Engineer: Lys64 catches my eye: a positive charge on a strand of the target, followed directly by Ser65, Ile66, Phe67 and Gln68. What are we working with?

Analyst: The target is a TCA17-like protein from Saccharomycetaceae, possibly just one domain of it. The binder is a nanobody, a single antibody domain that grips mainly through three loops, CDR1 to CDR3. Every structure and every shift in binding discussed here comes out of a computation; none has been measured at the bench.

Engineer: Here are the sequences, each numbered straight along its chain rather than by an antibody scheme.

Target: MSLVPCFVSLIDELDKPILIYVPNETENELNDVLKYNVLSNISLDYFESPLITWTSLDTKPLLKSIFQLEGVSVFGMLIKQTGLKIVIGFAQNTLNGGDDELKEIDQIFESVRKIYVRVKCNPLIANGDEISTVESLERKFDELFTSTEVEL

Starting nanobody: QVQLQESGGGLVQPGGSLRLSCAASGFTLSLLGVGWFRQAPGKEREFVAASTASGGTTNYADSVKGRFTISTDNAKNTVYLQMNSLNSGDTAVYYCAATHDFLSPYPDPEDYDYWGQGTQVTVSS

Analyst: In the starting model, CDR1 lies along the Ser65 to Gln68 strand through Phe27, while Leu31 reaches Phe75. In CDR2, Ser54 hydrogen-bonds to Asp99. CDR3 brings His100, Asp101, Phe102 and Leu103 to Lys64, Ser65 and the helix carrying Leu102 and Asp106.

Engineer: Start in CDR3 with L103G. What does the leucine do?

Analyst: The binder's Leu103 rests against Leu102 and Asp106 of the target helix. The mutant is predicted to bind much more weakly than the starting design, which remains the running best. The model no longer settles on a trustworthy placement, so Gly103 has no contacts to read. Glycine has no side chain to cover Leu102, which probably contributes.

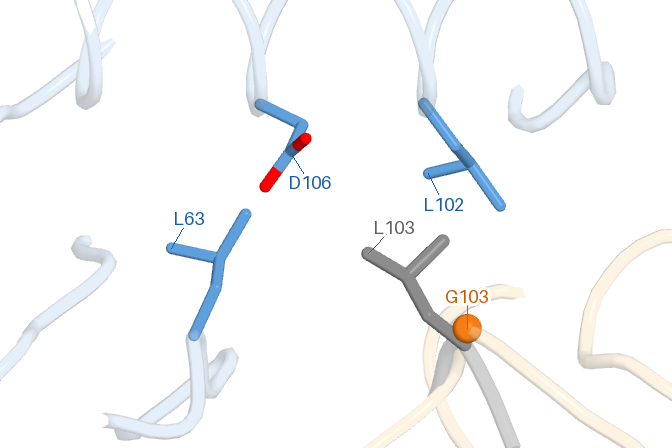
L103G, with the old side chain in gray, the new residue in orange and the target's Leu63, Leu102 and Asp106 in blue. Only one of the repeated predictions is pictured each time, with dashes for its possible hydrogen bonds; a bond that most other predictions lack is treated as absent in the text.

Engineer: Next door, F102Y adds only a hydroxyl. Does that matter?

Analyst: Phe102 sits among Leu63, Lys64, Ser65, Phe75 and Leu102. With tyrosine there, the modelled interaction gets weaker, by a plain margin, and the running best stays put. Tyr102 touches the same five residues, so the contacts don't explain the loss. One possibility is that the added polar group is poorly accommodated.

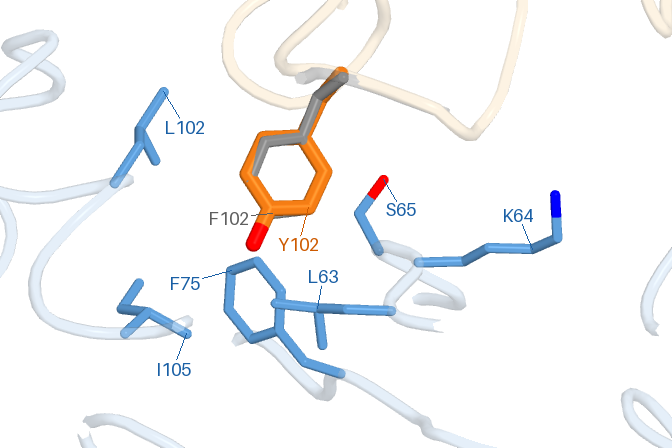
F102Y beside the target's Leu63, Lys64, Ser65, Phe75, Leu102 and Ile105.

Engineer: And F102V, which stays greasy but gives up the ring?

Analyst: The same five contacts of Phe102 are at stake. This mutant is expected to be a far weaker binder, and it is not carried forward. No reliable pose emerges. Valine is smaller and lacks an aromatic face, so it likely fills the space between Phe75 and Leu102 poorly.

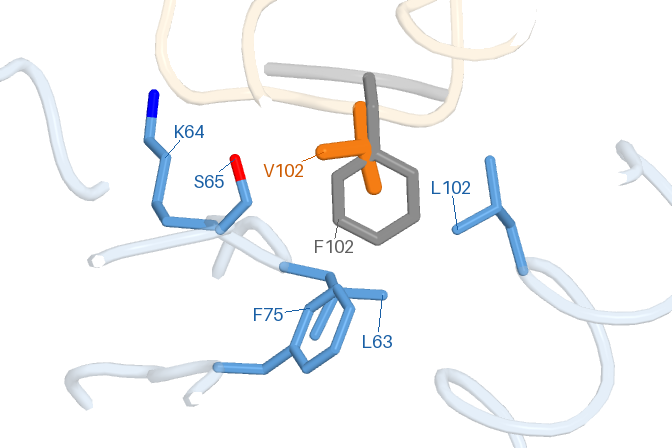
F102V beside the target's Leu63, Lys64, Ser65, Phe75 and Leu102.

Engineer: Now three changes together: G56L + D101K + L103V.

Analyst: Gly56 only grazes Asp99, Asp101 forms a salt bridge with Lys64, and Leu103 covers Leu102 and Asp106. Together the changes are predicted to destabilize the complex severely, so the starting design is still the running best. The new contacts can't be read with confidence. D101K sets lysine near lysine, and that repulsion is a plausible factor, though the trio can't be separated.

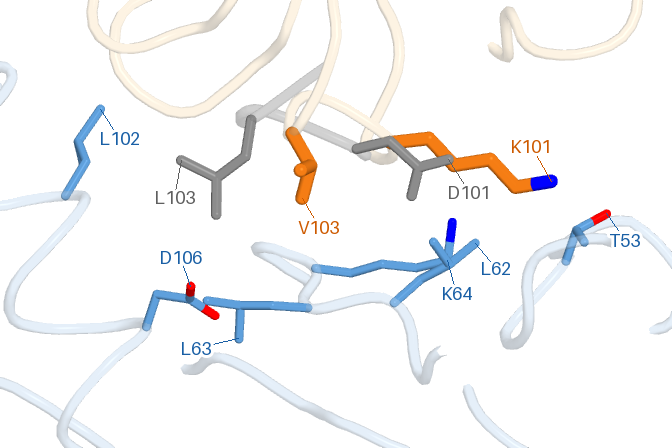
D101K and L103V, laid onto the earlier design's pose, near the target's Lys64, Leu102 and Asp106.

Engineer: What about H100L + F102Y + L103R?

Analyst: His100 packs on Lys64 and Ser65, and both its backbone and its side chain hydrogen-bond to Ser65's backbone. Phe102 and Leu103 have the contacts already described. The mutant is predicted to bind far more weakly and is set aside. Again there is no dependable pose. Leucine cannot replace the histidine side chain's hydrogen bond, which may be part of the cost.

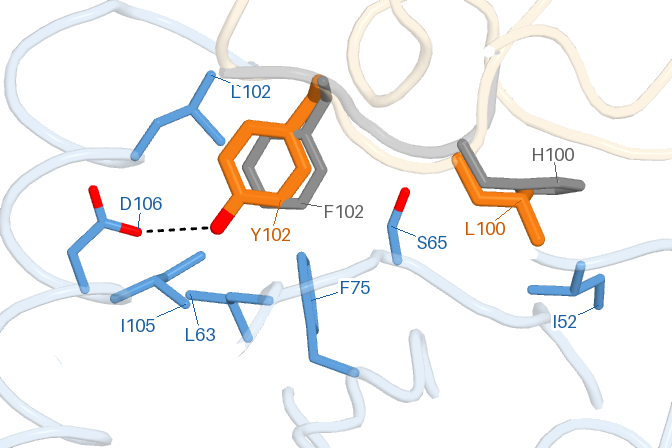
H100L and F102Y beside the target's Ser65, Phe75, Leu102 and Asp106.

Engineer: Same three positions, different residues: H100G + F102Y + L103G. Two of those changes have already been tried alone.

Analyst: Yes, and both lost alone, starting from these same His100, Phe102 and Leu103 contacts. Together, though, they are predicted to stabilize the complex, by a plain margin, and this mutant becomes the running best. Gly100 keeps the backbone hydrogen bond with Ser65. Tyr102 still packs on Leu63, Phe75 and Leu102, and now hydrogen-bonds to Asp106. Gly103 makes no steady contact. Elsewhere, Thr28 gains hydrogen bonds to Gln68, and the salt bridge to Lys64 passes from Asp101 to Asp113. Perhaps the two glycines let the loop settle differently, giving the tyrosine hydroxyl a polar partner. H100G was never tested alone, so the credit belongs to the set.

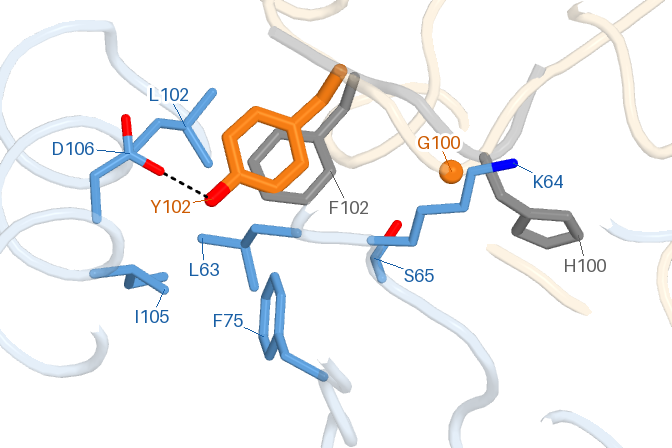
H100G and F102Y beside the target's Lys64, Ser65, Phe75, Leu102 and Asp106.

Engineer: Building on that, L32T + G100Q + D113Y.

Analyst: Leu32 only brushes Ser65, Gly100 holds its backbone bond to Ser65, and Asp113 packs on Ile52 while pairing with Lys64. The modelled interaction gets much weaker, and the running best is unchanged. No new contact can be trusted. D113Y removes the negative charge facing Lys64, a likely contributor, but the other two changes may matter as well.

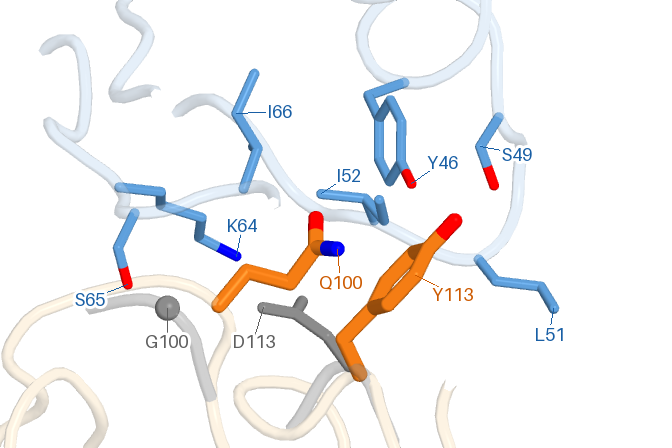
G100Q and D113Y, laid onto the earlier design's pose, near the target's Ile52, Lys64 and Ser65.

Engineer: Then T28I + G100K + Y114W?

Analyst: Thr28 hydrogen-bonds to Gln68 through both backbone and side chain, Gly100 bonds to Ser65, and Tyr114 lightly meets Tyr46 and Ile66. This mutant is expected to be a far weaker binder, so it goes no further. The model offers no firm pose. G100K puts a positive charge in the neighborhood of Lys64, and T28I removes a hydroxyl that bonds to Gln68; either could hurt, and the data don't say which.

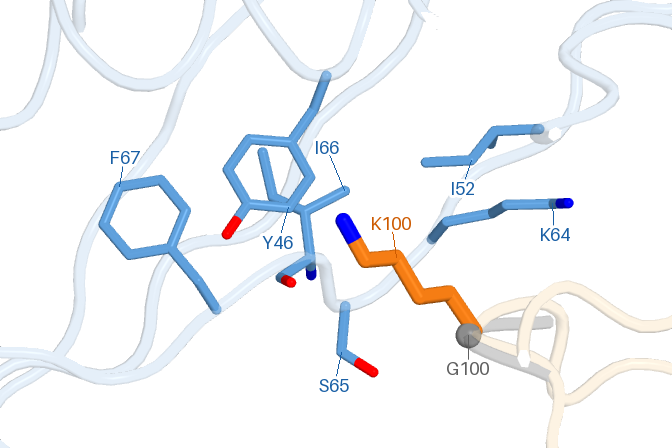
G100K, laid onto the earlier design's pose, near the target's Lys64, Ser65 and Ile66.

Engineer: F27M + Y102E + Y112F touches both CDR1 and CDR3.

Analyst: Phe27 packs along Ser65, Ile66, Phe67 and Gln68. Tyr102 has Leu63, Phe75, Leu102 and the bond to Asp106, while Tyr112 just reaches Leu51. The combination is predicted to bind much more weakly, and the running best holds. Its contacts are unresolved. Y102E would place a negative charge close to Asp106, the most obvious suspect in a mutant that doesn't isolate it.

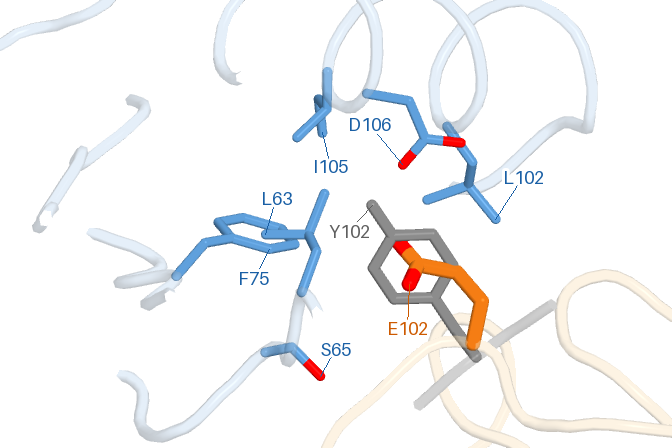
Y102E, laid onto the earlier design's pose, near the target's Phe75, Leu102 and Asp106.

Engineer: L31R + D111L + Y112P?

Analyst: Leu31 packs on Phe75 and its backbone hydrogen-bonds to Ser65. Asp111 skims Lys64, and Tyr112 skims Leu51. Together these changes are predicted to destabilize the complex badly; nothing is carried forward. No confident placement results. Arginine is a charged replacement for a side chain resting on Phe75, which may be costly, but the three effects remain tangled.

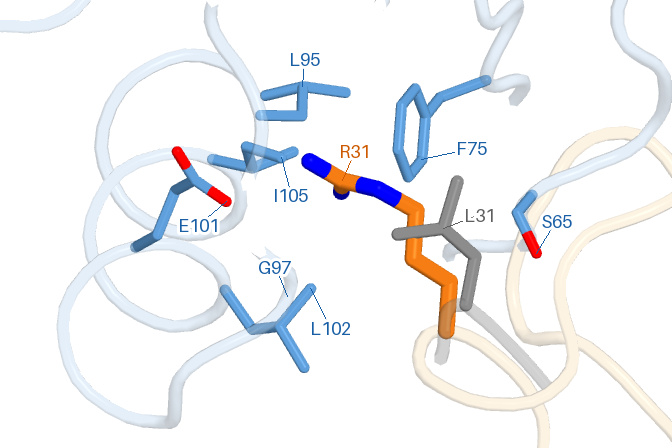
L31R, laid onto the earlier design's pose, near the target's Ser65, Phe75, Leu95 and Leu102.

Engineer: A single change now: L32F. Leu32 was barely involved, wasn't it?

Analyst: Only a light touch on Ser65. The phenylalanine mutant is predicted to bind far more tightly, and it becomes the running best. Phe32 packs on Ser65 and Ile66. Around it, Val2 reaches Tyr46, Gly26 gains a backbone hydrogen bond with Gln68, and Asp113 packs on Lys64 as well as pairing with it. Phe27 gives up Ser65, Ile66 and Gln68 but keeps Phe67. The larger aromatic side chain probably covers Ile66 better than leucine did.

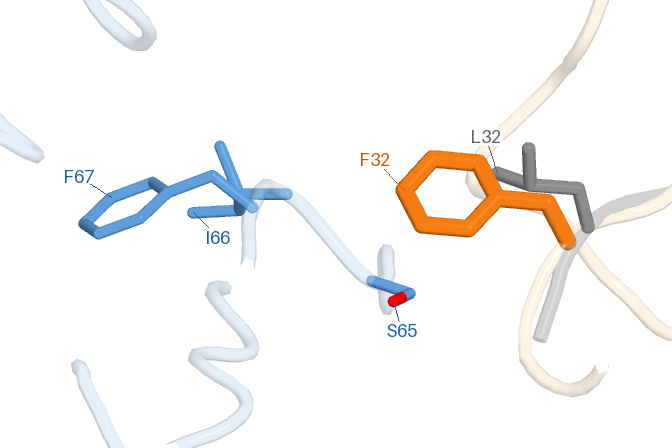
L32F beside the target's Ser65, Ile66 and Phe67.

Engineer: With Phe32 in place, does Y102V fare differently from the earlier valine?

Analyst: Tyr102 here packs on Phe75 and Leu102 and hydrogen-bonds to Asp106. The answer is no: the modelled interaction gets much weaker, and the running best stands. This time the pose is readable. Val102 keeps only Leu102, while Leu31 loses its backbone bond to Ser65 and its contact with Leu95. Valine has neither a ring for Phe75 nor a hydroxyl for Asp106, which fits the loss.

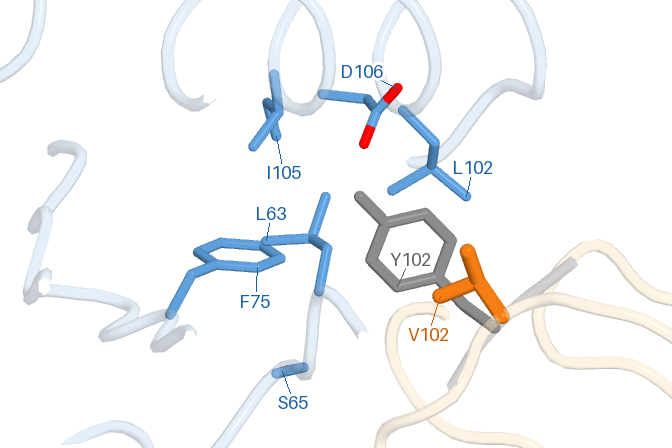
Y102V beside the target's Phe75, Leu102 and Asp106.

Engineer: Back to position 32, with F32N.

Analyst: Phe32 packs on Ser65 and Ile66. The asparagine mutant is expected to be a far weaker binder and is dropped. Asn32 hardly meets Ser65, Phe27 comes away from Phe67, and Tyr114 from Tyr46. A small polar side chain is likely a poor substitute for an aromatic one against Ile66.

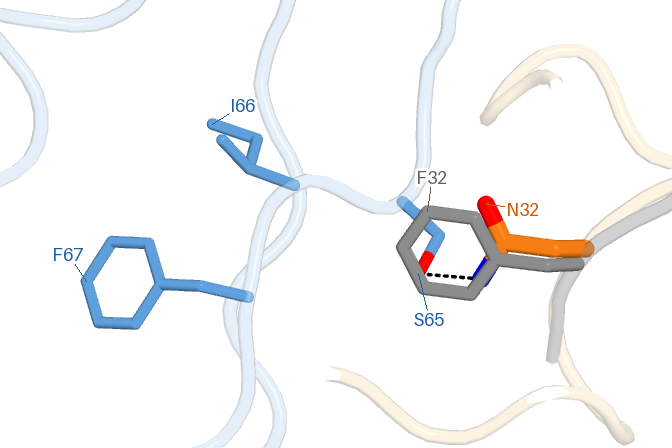
F32N beside the target's Ser65, Ile66 and Phe67.

Engineer: G26A + L31F + D113S?

Analyst: Gly26 has its backbone bond to Gln68; Leu31 packs on Phe75 and Leu95 and bonds to Ser65 through its backbone; Asp113 packs on Ile52 and Lys64 and forms the salt bridge. The mutant is predicted to bind far more weakly, leaving the running best as it was. Yet Phe31 touches more, adding Gly97 and Leu102. Ala26 loses steady contact, Ser113 shifts to Leu51, and Asp101 takes up the salt bridge to Lys64. Phe32 also leaves Ile66. More contacts at one position evidently don't rescue the whole, and no single change can be blamed.

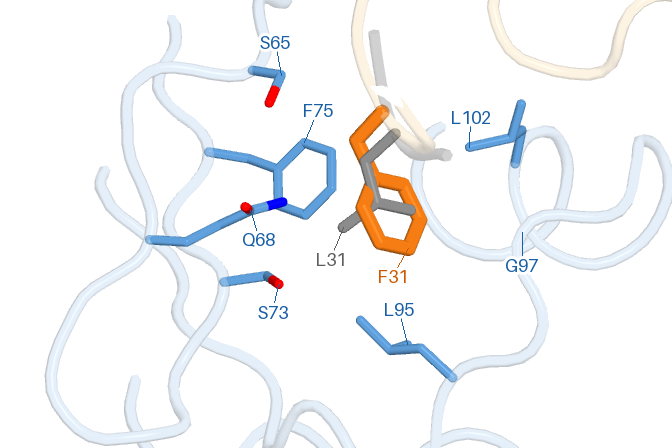
L31F beside the target's Ser65, Phe75, Leu95, Gly97 and Leu102.

Engineer: And S30G + F32L + S54G?

Analyst: Ser30 grazes Gly97, Phe32 packs on Ser65 and Ile66, and Ser54 hydrogen-bonds to Asp99. Together they are predicted to destabilize the complex by a wide margin, so the running best is retained. Leu32 falls back to brushing Ser65, and Gly54 only skims Gly97 and Asp99. F32L simply reverses L32F, so a large loss is expected from it alone; glycine at 54 also lacks the side chain that bonds to Asp99. What S30G and S54G add remains unknown.

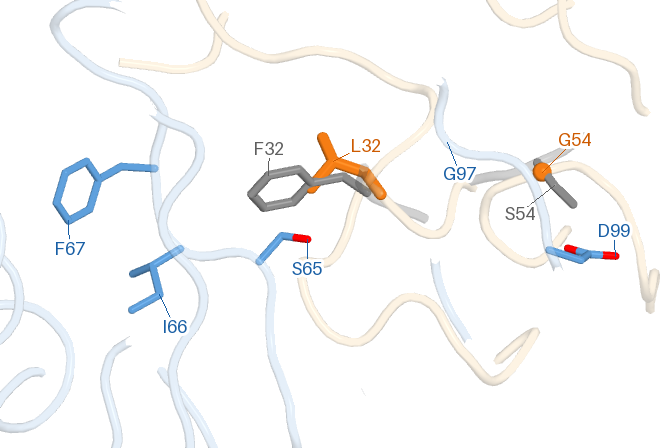
F32L and S54G beside the target's Ser65, Ile66, Gly97 and Asp99.

Engineer: So which design stands at the end?

Analyst: The one carrying H100G + F102Y + L103G + L32F, predicted to bind far more tightly than the starting design.

Final nanobody: QVQLQESGGGLVQPGGSLRLSCAASGFTLSLFGVGWFRQAPGKEREFVAASTASGGTTNYADSVKGRFTISTDNAKNTVYLQMNSLNSGDTAVYYCAATGDYGSPYPDPEDYDYWGQGTQVTVSS

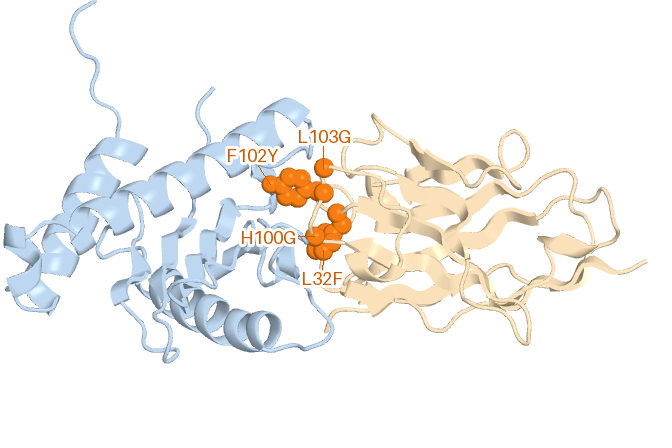
The whole final complex, with the target in pale blue, the binder in pale orange and the side chains that differ from the start as orange spheres.

Engineer: What does this target want from a binder?

Analyst: The predictions favor an aromatic at position 32, over Ser65 and Ile66. Phenylalanine there has the clearest support, with leucine and asparagine both far behind. Position 102 also needs a ring, against Phe75 and Leu102. Phenylalanine suits the original loop; tyrosine pays off alongside Gly100 and Gly103, where it bonds to Asp106. Valine fails in both settings.

Engineer: And the less certain lessons?

Analyst: Keep a negative charge facing Lys64, with Asp113 in the final design and Asp101 close by. Keep Leu31 on Phe75 and Leu95, and Ser54 near Asp99. Replacements at these positions lost only in combinations, so that advice is tentative. Avoid adding positive charge near Lys64 or negative charge near Asp106, with the same caution. Finally, judge positions 100, 102 and 103 together: L103G loses badly alone, yet belongs to a set that is predicted to help.